The target was ribosomal protein L7Ae from Lutispora thermophila.

Target sequence: MLGMAYKAGQVVTGEDTTRNAIRKNRVKLLIIAEDASDNTKKRFINSSVYYNVPYVICLTKIEMSRSLGQKIRSVAGIIDEGIAKYLMNLVENCV

Starting nanobody, numbered sequentially along the chain: QVQLVESGGGLVQTGDSLRLSCAASGRTSSDYDMGWFRQAPGKERELVAAIIDENIDPYYADFAKGRFTISRDNAKNMLYLRMSSLKPEDTAVYYCAAWRRGMFSTNEEYINYWGQGTQVTVSS

Predicted structure:
Amino acid sequence: MLGMAYKAGQVVTGEDTTRNAIRKNRVKLLIIAEDASDNTKKRFINSSVYYNVPYVICLTKIEMSRSLGQKIRSVAGIIDEGIAKYLMNLVENCV
Amino acid sequence: QVQLVESGGGLVQTGDSLRLSCAASGRTSSDYDMGWFRQAPGKERELVAAIIDENIDPYYADFAKGRFTISRDNAKNMLYLRMSSLKPEDTAVYYCAAWRRGMFSTNEEYINYWGQGTQVTVSS
Repeated sequence: MLGMAYKAGQVVTGEDTTRNAIRKNRVKLLIIAEDASDNTKKRFINSSVYYNVPYVICLTKIEMSRSLGQKIRSVAGIIDEGIAKYLMNLVENCV
Repeated sequence: QVQLVESGGGLVQTGDSLRLSCAASGRTSSDYDMGWFRQAPGKERELVAAIIDENIDPYYADFAKGRFTISRDNAKNMLYLRMSSLKPEDTAVYYCAAWRRGMFSTNEEYINYWGQGTQVTVSS
């Protein structure tokens, strides 16, 4: 669950924070909200491709906020590789 | 269902160019992103290049940058890989791959459909 990973410091949120984490090679999986703006999607997809970070477009902003126990967020960066791999397998349900 | 059929492989010499083609059929290609993987003898299959979104520059593995060009013709449902300055280390079976749009990774676990592969052999 994203909420427990967030409390353990294994998830970053917020556009500026996540973008910086991607540049520092900390992010193992980028989650971009389905209802994020087109500009947000393009910017983060470009960053993920440039830095070779896997991404998935999954969850609405509301669903993401519920999972994280946080305010509405457009993106989340998963820091832990094991959690990232687990979540990649679950995103089949996003389609 | 998506069916993928590669063509254009063969035996070439070091320094030659070769264009691989992949014909996609079945369900709409607009729901799927596409790319090329390759597998050399005794090695794991590795991503070569991918087209993720029409507004995003294609992804290229380090060994492909500057030598290979991926392109996609949605009207014809074709994916292409133009390979230039070929080296013996490019010898491999090249596979066309397709996956649900909205995800991308350099590993192959999320790939939904594979072609049968086309052999490329580059002699010294």

All structures and changes in binding described here were predicted, not measured.

The variant carrying N55A+F104K was predicted to underperform the starting design in binding the target. It removed an amide from CDR2 and replaced an aromatic ring in CDR3 with a charged chain. Neither design settled into a reliable pose, so contacts could not explain the difference. The start remained the current lead.

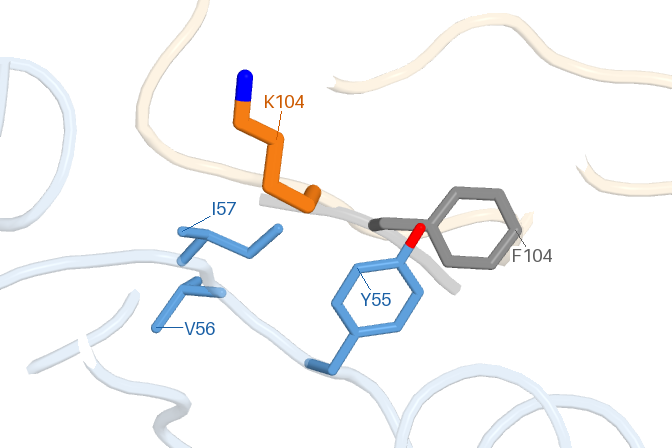
F104K near target Y55, V56 and I57, with the old binder laid onto the new pose, the old side chain gray, the new one orange and target residues blue. Dashes in these pictures mark polar contacts in a single prediction; only those that persist from model to model count as bonds in the text.

For Y59S+S105W, predicted binding weakened relative to the current lead. CDR2 lost a ring and CDR3 gained a bulky one, but the binder's placement stayed uncertain and neither edit could be singled out. Both were dropped.

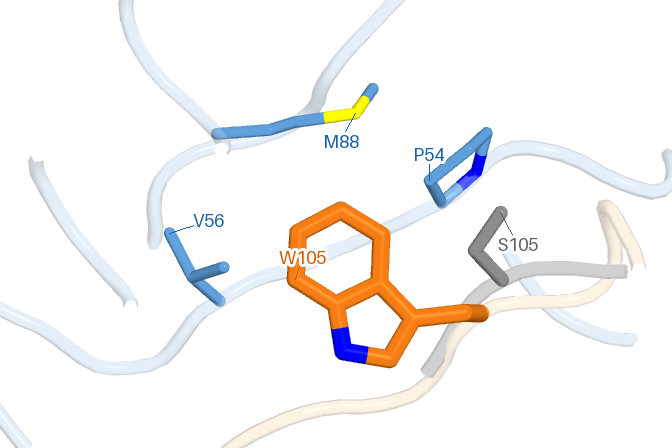
S105W with target P54, V56 and M88.

The predicted outcome of M103R was a large gain in binding. With methionine at this CDR3 position there had been no dependable pose; with arginine there was one, and R103 lay against V56 on a target strand. Arginine pairs a long stem that can cover a hydrophobic residue with a charged, hydrogen-bonding tip, a combination that may have helped anchor the loop. This variant became the current lead.

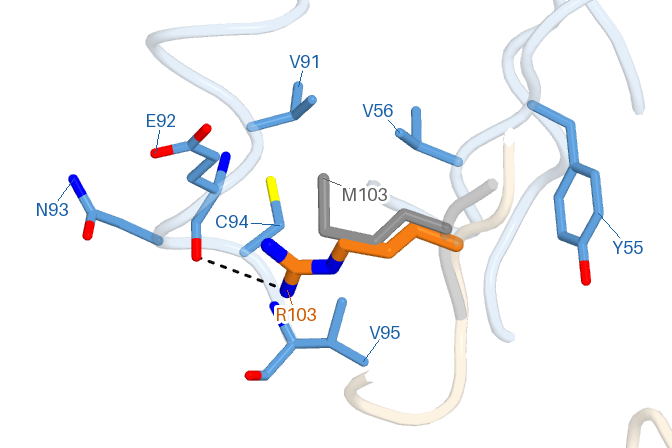
M103R with target Y55, V56 and V91 through V95.

With E109W+Y110V in CDR3, the binder was predicted to underperform the current lead. W109 touched the target's helical M88, as the glutamate had. Y110 had covered target V56 and M88, whereas the shorter valine made no lasting contact, and binder I56 also lost target K42. The missing ring was a plausible cause, though the edits were not tested apart. Neither was kept.

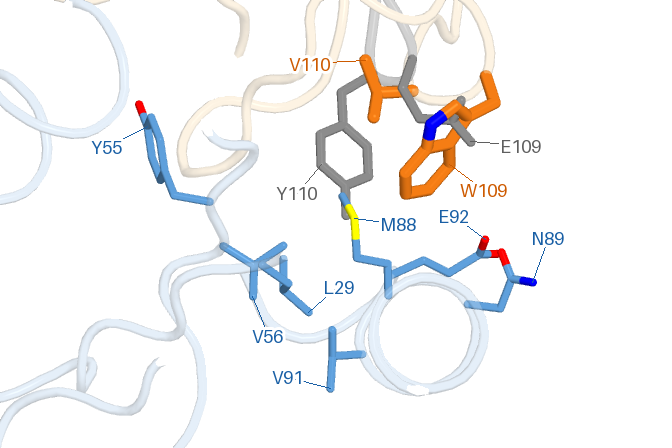
E109W+Y110V with target residues including V56, M88 and V91.

For I56R+F104I, computed binding weakened sharply, and the pose became unreliable. In the current lead, binder I56 in CDR2 rested on K42 and I45 of a target helix. Binder F104 packed against target V49 and Y55 and shared a backbone hydrogen bond with the latter. Arginine may have been repelled by the lysine, and isoleucine may have been a poor substitute for the flat ring. The pair was discarded.

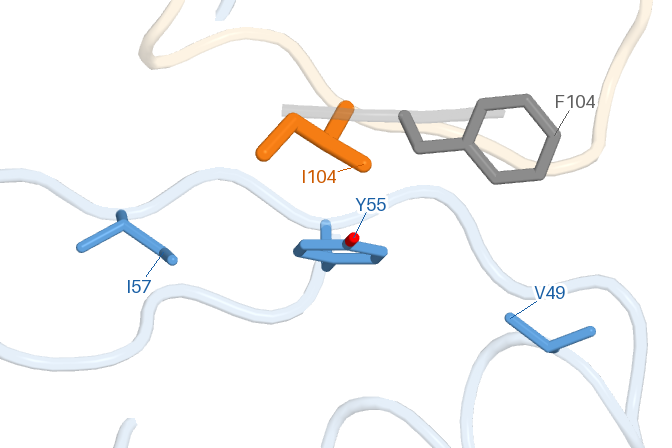
F104I with target V49, Y55 and I57.

The modelled outcome of G102M+R103F was a large loss of binding. Binder G102 had made a backbone hydrogen bond to target I57, next to where R103 met target V56. Adding a side chain to the glycine and removing the neighboring charge left no well-defined pose. Either could have disturbed the pairing of CDR3 with the target strand, and neither was retained.

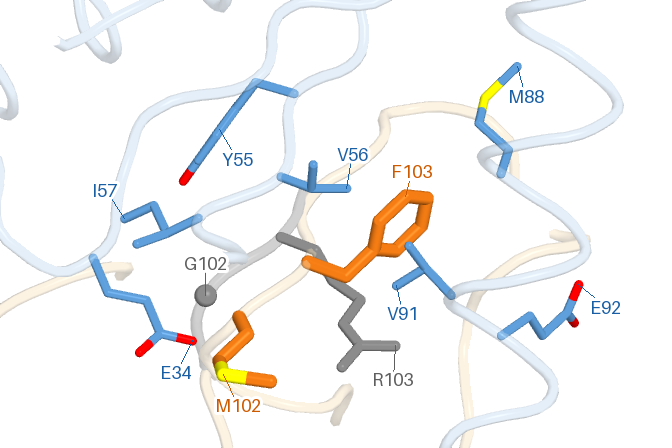
G102M+R103F with target residues including Y55, V56, I57 and E92.

The variant carrying R103N+T106S was predicted to fall far short of the current lead, and could not be placed with confidence. Asparagine lacked the reach and charge of the arginine that had lain on target V56. Binder T106 had hydrogen-bonded to N52 in a target loop; serine kept the hydroxyl but lost the methyl group. Both edits were rejected.

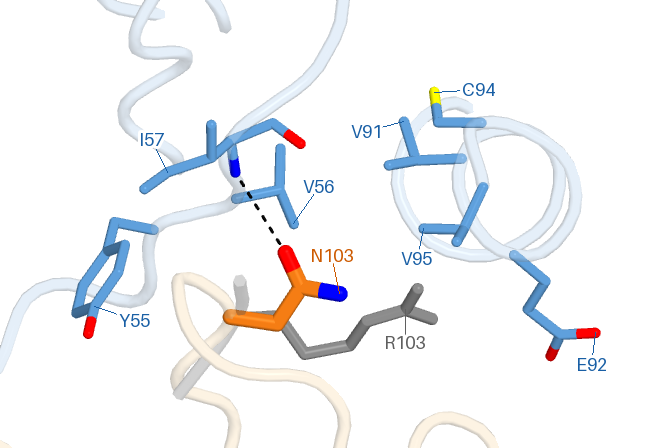
R103N with target residues including V56, V91 and E92.

For R103K, predicted binding was much weaker, and the edit was dropped. Lysine preserved the positive charge and much of the length, yet the pose that had put R103 on target V56 no longer held. Charge alone was therefore insufficient. The site seemed to favor arginine's flat guanidinium group, which can donate several hydrogen bonds.

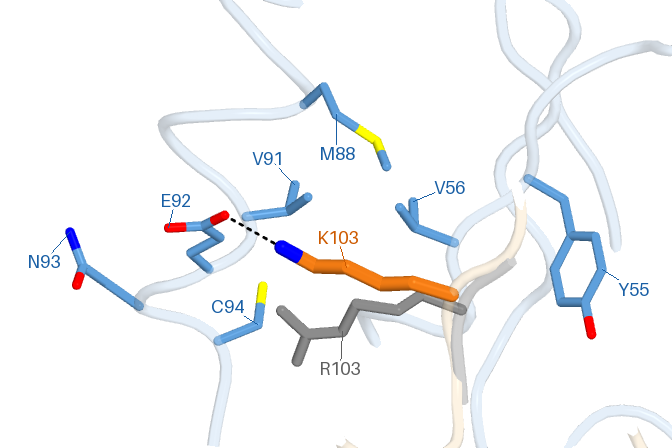
R103K with target residues including V56, V91 and E92.

The predicted outcome of I56P+R101K was a gain in binding. Binder P56 kept the contact with target K42 but gave up I45, while position 101 in CDR3 had no persistent contact as either arginine or lysine. New contacts appeared elsewhere in CDR2: binder E54 reached target I57, binder N55 hydrogen-bonded to target N46, and binder Y59 met target Y50. Proline restricts the backbone and may have held the loop in a better shape. Both edits entered the current lead.

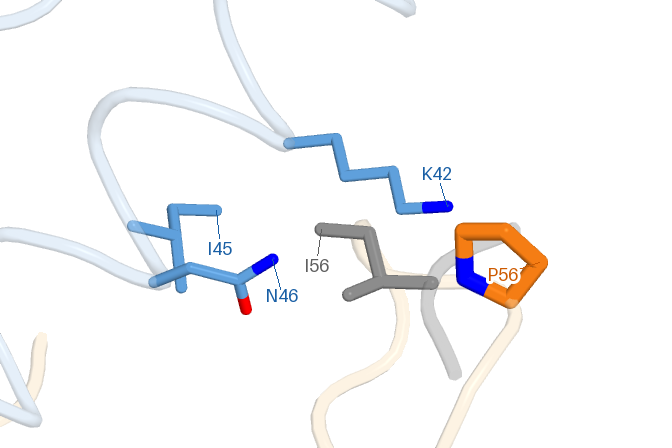
I56P with target K42, I45 and N46.

The binder carrying P56L was predicted to underperform the current lead. Leucine still touched target K42, but the newly gained CDR2 contacts with target I57, N46 and Y50 all disappeared. Because K101 was still present, this supported the idea that proline helped by shaping the loop. P56 stayed.

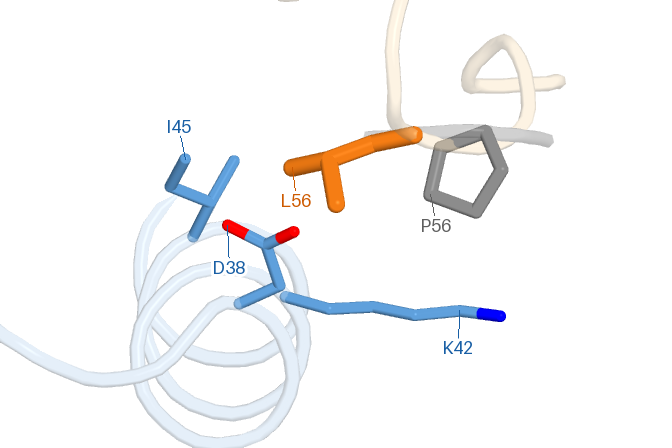
P56L with target D38, K42 and I45.

For N55L+D57E, computed binding improved greatly. Binder position 55 traded its hydrogen bond to target N46 for packing against target K42 and I45. Binder D57 had formed a salt bridge with target K42, which E57 only grazed. Binder Y59 also lost target Y50, and binder Y110 lost target V56 and V91. Covering the helix's nonpolar surface with leucine may have outweighed these losses, although the two edits were not separated. This variant became the current lead.

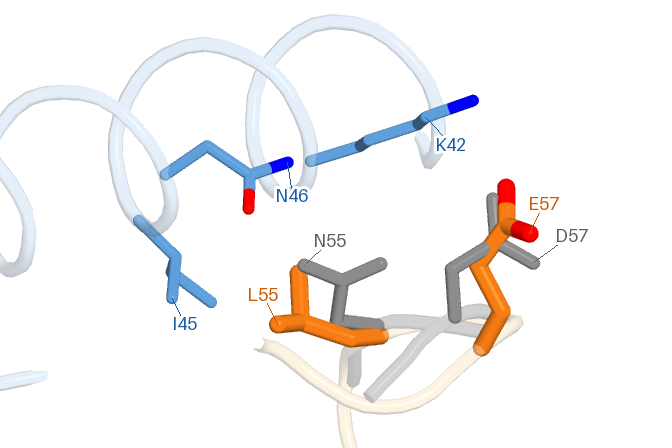
N55L+D57E with target K42, I45 and N46.

The predicted outcome of G102Q+R103Y was a large loss of binding. Q102 preserved the backbone bond to target I57, and Y103 still lay on target V56. However, R103 in the current lead also hydrogen-bonded to the backbone of target V91, and tyrosine did not. That loss may have mattered, and new contacts from binder E54 to target K41 (a salt bridge) and from binder L55 to target N46 did not rescue the variant. It was set aside.

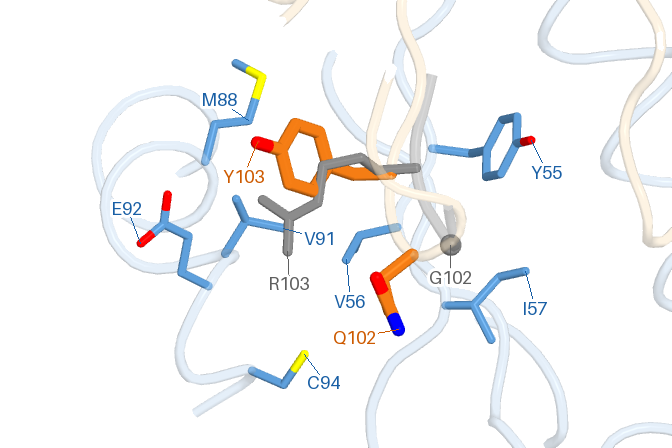
G102Q+R103Y with target residues including V56, I57 and V91.

With T106F, the binder was predicted to perform far worse than the current lead. The ring packed against target V49 and N52, but the threonine's hydrogen bond to N52 was gone. This single edit suggested that a small polar side chain suited the spot beside the target loop better than hydrophobic bulk. T106 was retained.

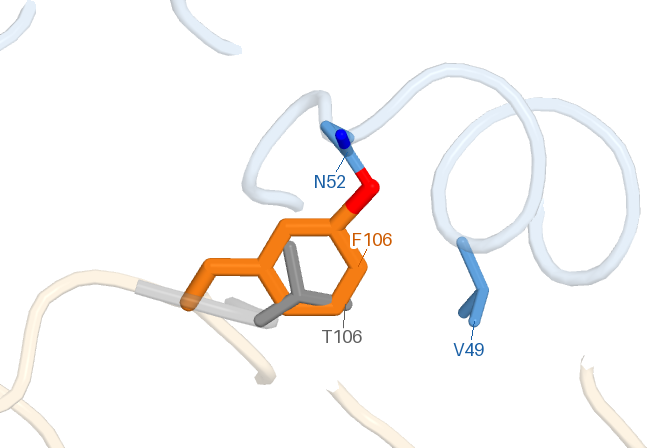
T106F with target V49 and N52.

For Y59F+G102F, modelled binding weakened. Binder F59 kept the tyrosine's contact with target V49 and added Y50. Binder F102 kept the backbone bond to target I57 while packing on I57 and V95, and binder L55 reached target N46. These added contacts did not explain the decline; the missing hydroxyl or strain from replacing glycine might have. Neither edit was kept.

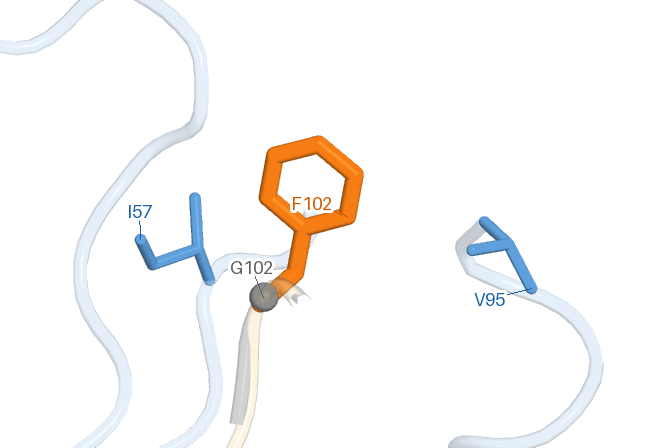
G102F with target I57 and V95.

The computed outcome of P56E+F104I was a large loss of binding. Binder E56 stayed on target K42 and added a salt bridge to it, at the cost of proline's rigidity. Binder I104 touched target M88 instead of V49 and Y55, and lost the backbone bond to Y55. Binder T106 lost its bond to target N52, while binder Y110 picked up target P54. CDR3 appeared to have slipped along the target, and the variant was discarded.

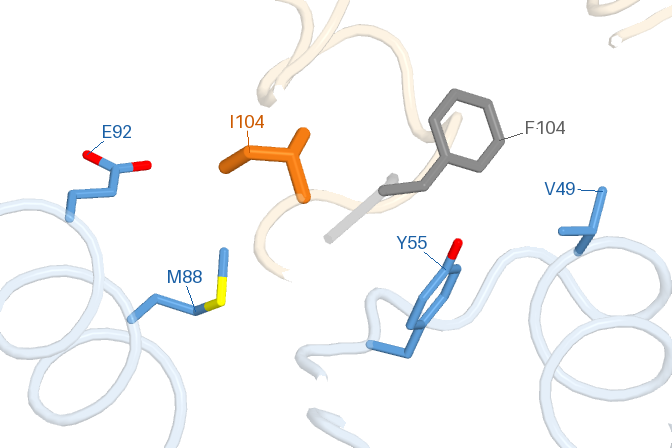
F104I with target V49, Y55, M88 and E92.

The variant carrying Y59R+R103E was predicted to underperform the current lead by a wide margin, with no trustworthy pose. A charge replaced the binder ring that had rested on target V49. At binder position 103, glutamate could not donate the hydrogen bond to the backbone of target V91, and might have been repelled by target E92. Both edits were dropped.

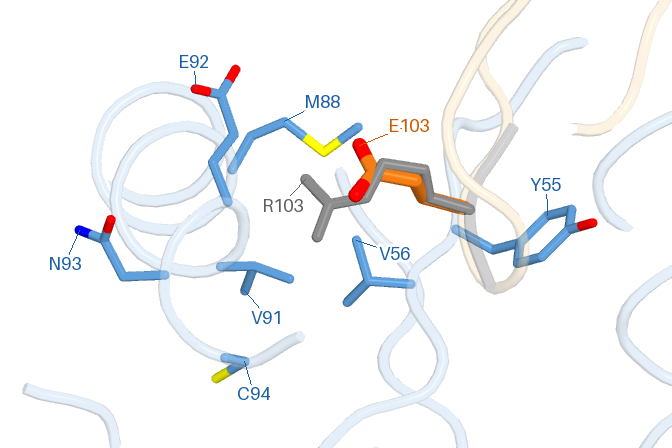
R103E with target residues including V56, V91 and E92.

For Y59M+S105Y, predicted binding weakened greatly. Binder M59 spread over target I45, N46 and V49. Binder S105 had sat against P54 in the target loop, whereas Y105 reached target V56 and M88 and hydrogen-bonded to E92. Binder T106 traded its hydrogen bond for packing along target N52, V53 and P54, and binder Y110 lost target M88. The new ring may have displaced its CDR3 neighbors. The pair was rejected.

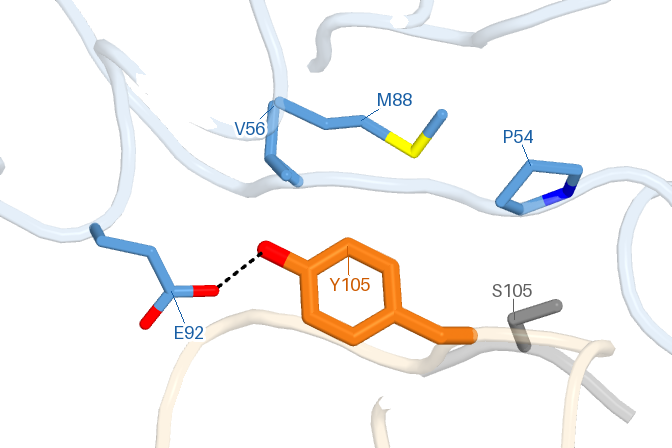
S105Y with target P54, V56, M88 and E92.

The predicted outcome of S105K was a large loss of binding. Lysine kept the contact with target P54 and extended to target M88, so no lost contact accounted for the result. A long, charged side chain may have fitted poorly between these nonpolar residues, consistent with the poorer results of the variants carrying tryptophan or tyrosine here. S105 stayed.

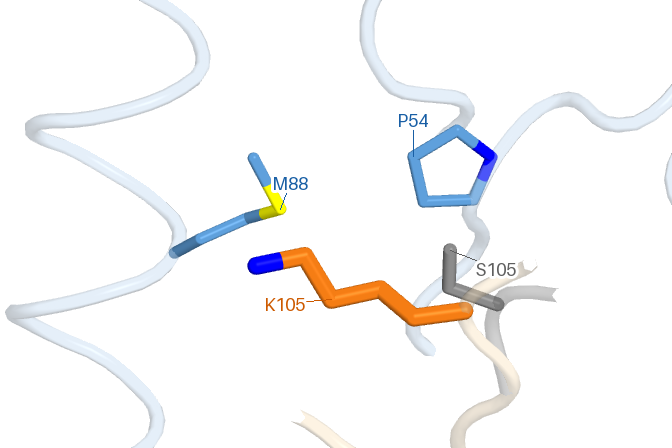
S105K with target P54 and M88.

With I52L+R103I, the binder was predicted to fall well below the current lead. Binder I52 in CDR2 had packed on target I45, whereas leucine only brushed target I45, V49 and Y55. Binder I103 still covered target V56 but could not hydrogen-bond to the backbone of target V91. Looser packing and the missing bond could each have contributed, and neither edit was carried forward.

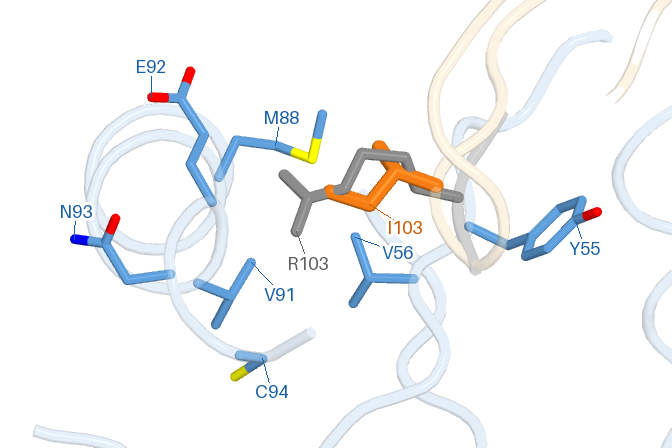
R103I with target residues including V56, M88 and V91.

The best design overall carried N55L+I56P+D57E+R101K+M103R. It had a confidently modelled interface and was predicted to bind far better than the start.

Final sequence: QVQLVESGGGLVQTGDSLRLSCAASGRTSSDYDMGWFRQAPGKERELVAAIIDELPEPYYADFAKGRFTISRDNAKNMLYLRMSSLKPEDTAVYYCAAWRKGRFSTNEEYINYWGQGTQVTVSS

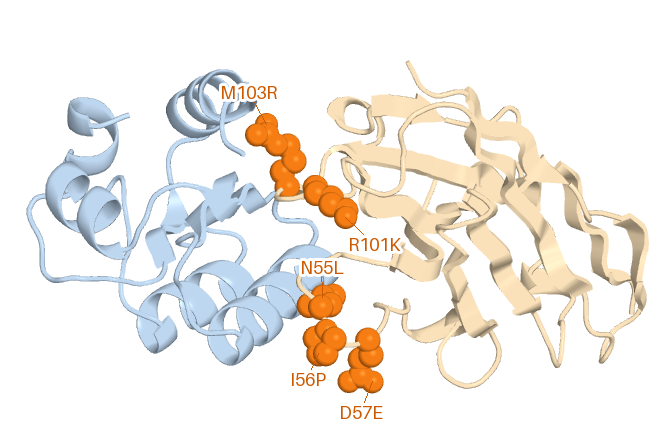
The final complex, with the target pale blue, the binder pale orange and the side chains that differ from the start as orange spheres.

Overall, the predictions favored a CDR3 that ran along the target strand, with backbone hydrogen bonds from binder G102 to target I57 and from binder F104 to target Y55. Binder position 103 called for arginine, lying on target V56 and bonding to the backbone of V91; every variant that replaced it fared far worse, even with lysine. Single edits also supported a small serine at binder 105 against target P54 and a hydrogen-bonding threonine at binder 106 beside target N52. Paired edits pointed, less firmly, to glycine at 102, an aromatic ring at 104 against target V49 and Y55, and tyrosine at 110 against target M88.

On the target helix bearing K42, I45 and V49, the predictions favored mostly nonpolar packing from CDR2, through binder I52, L55, P56 and Y59, with binder E54 touching target I45 and I57. Proline at 56 had the most direct support, probably for its effect on loop shape, and a salt bridge to target K42 was dispensable. The predictions argued against losing R103, adding bulk at binder 105 or 106, and seeking extra contacts at the expense of the hydrogen bonds that positioned CDR3.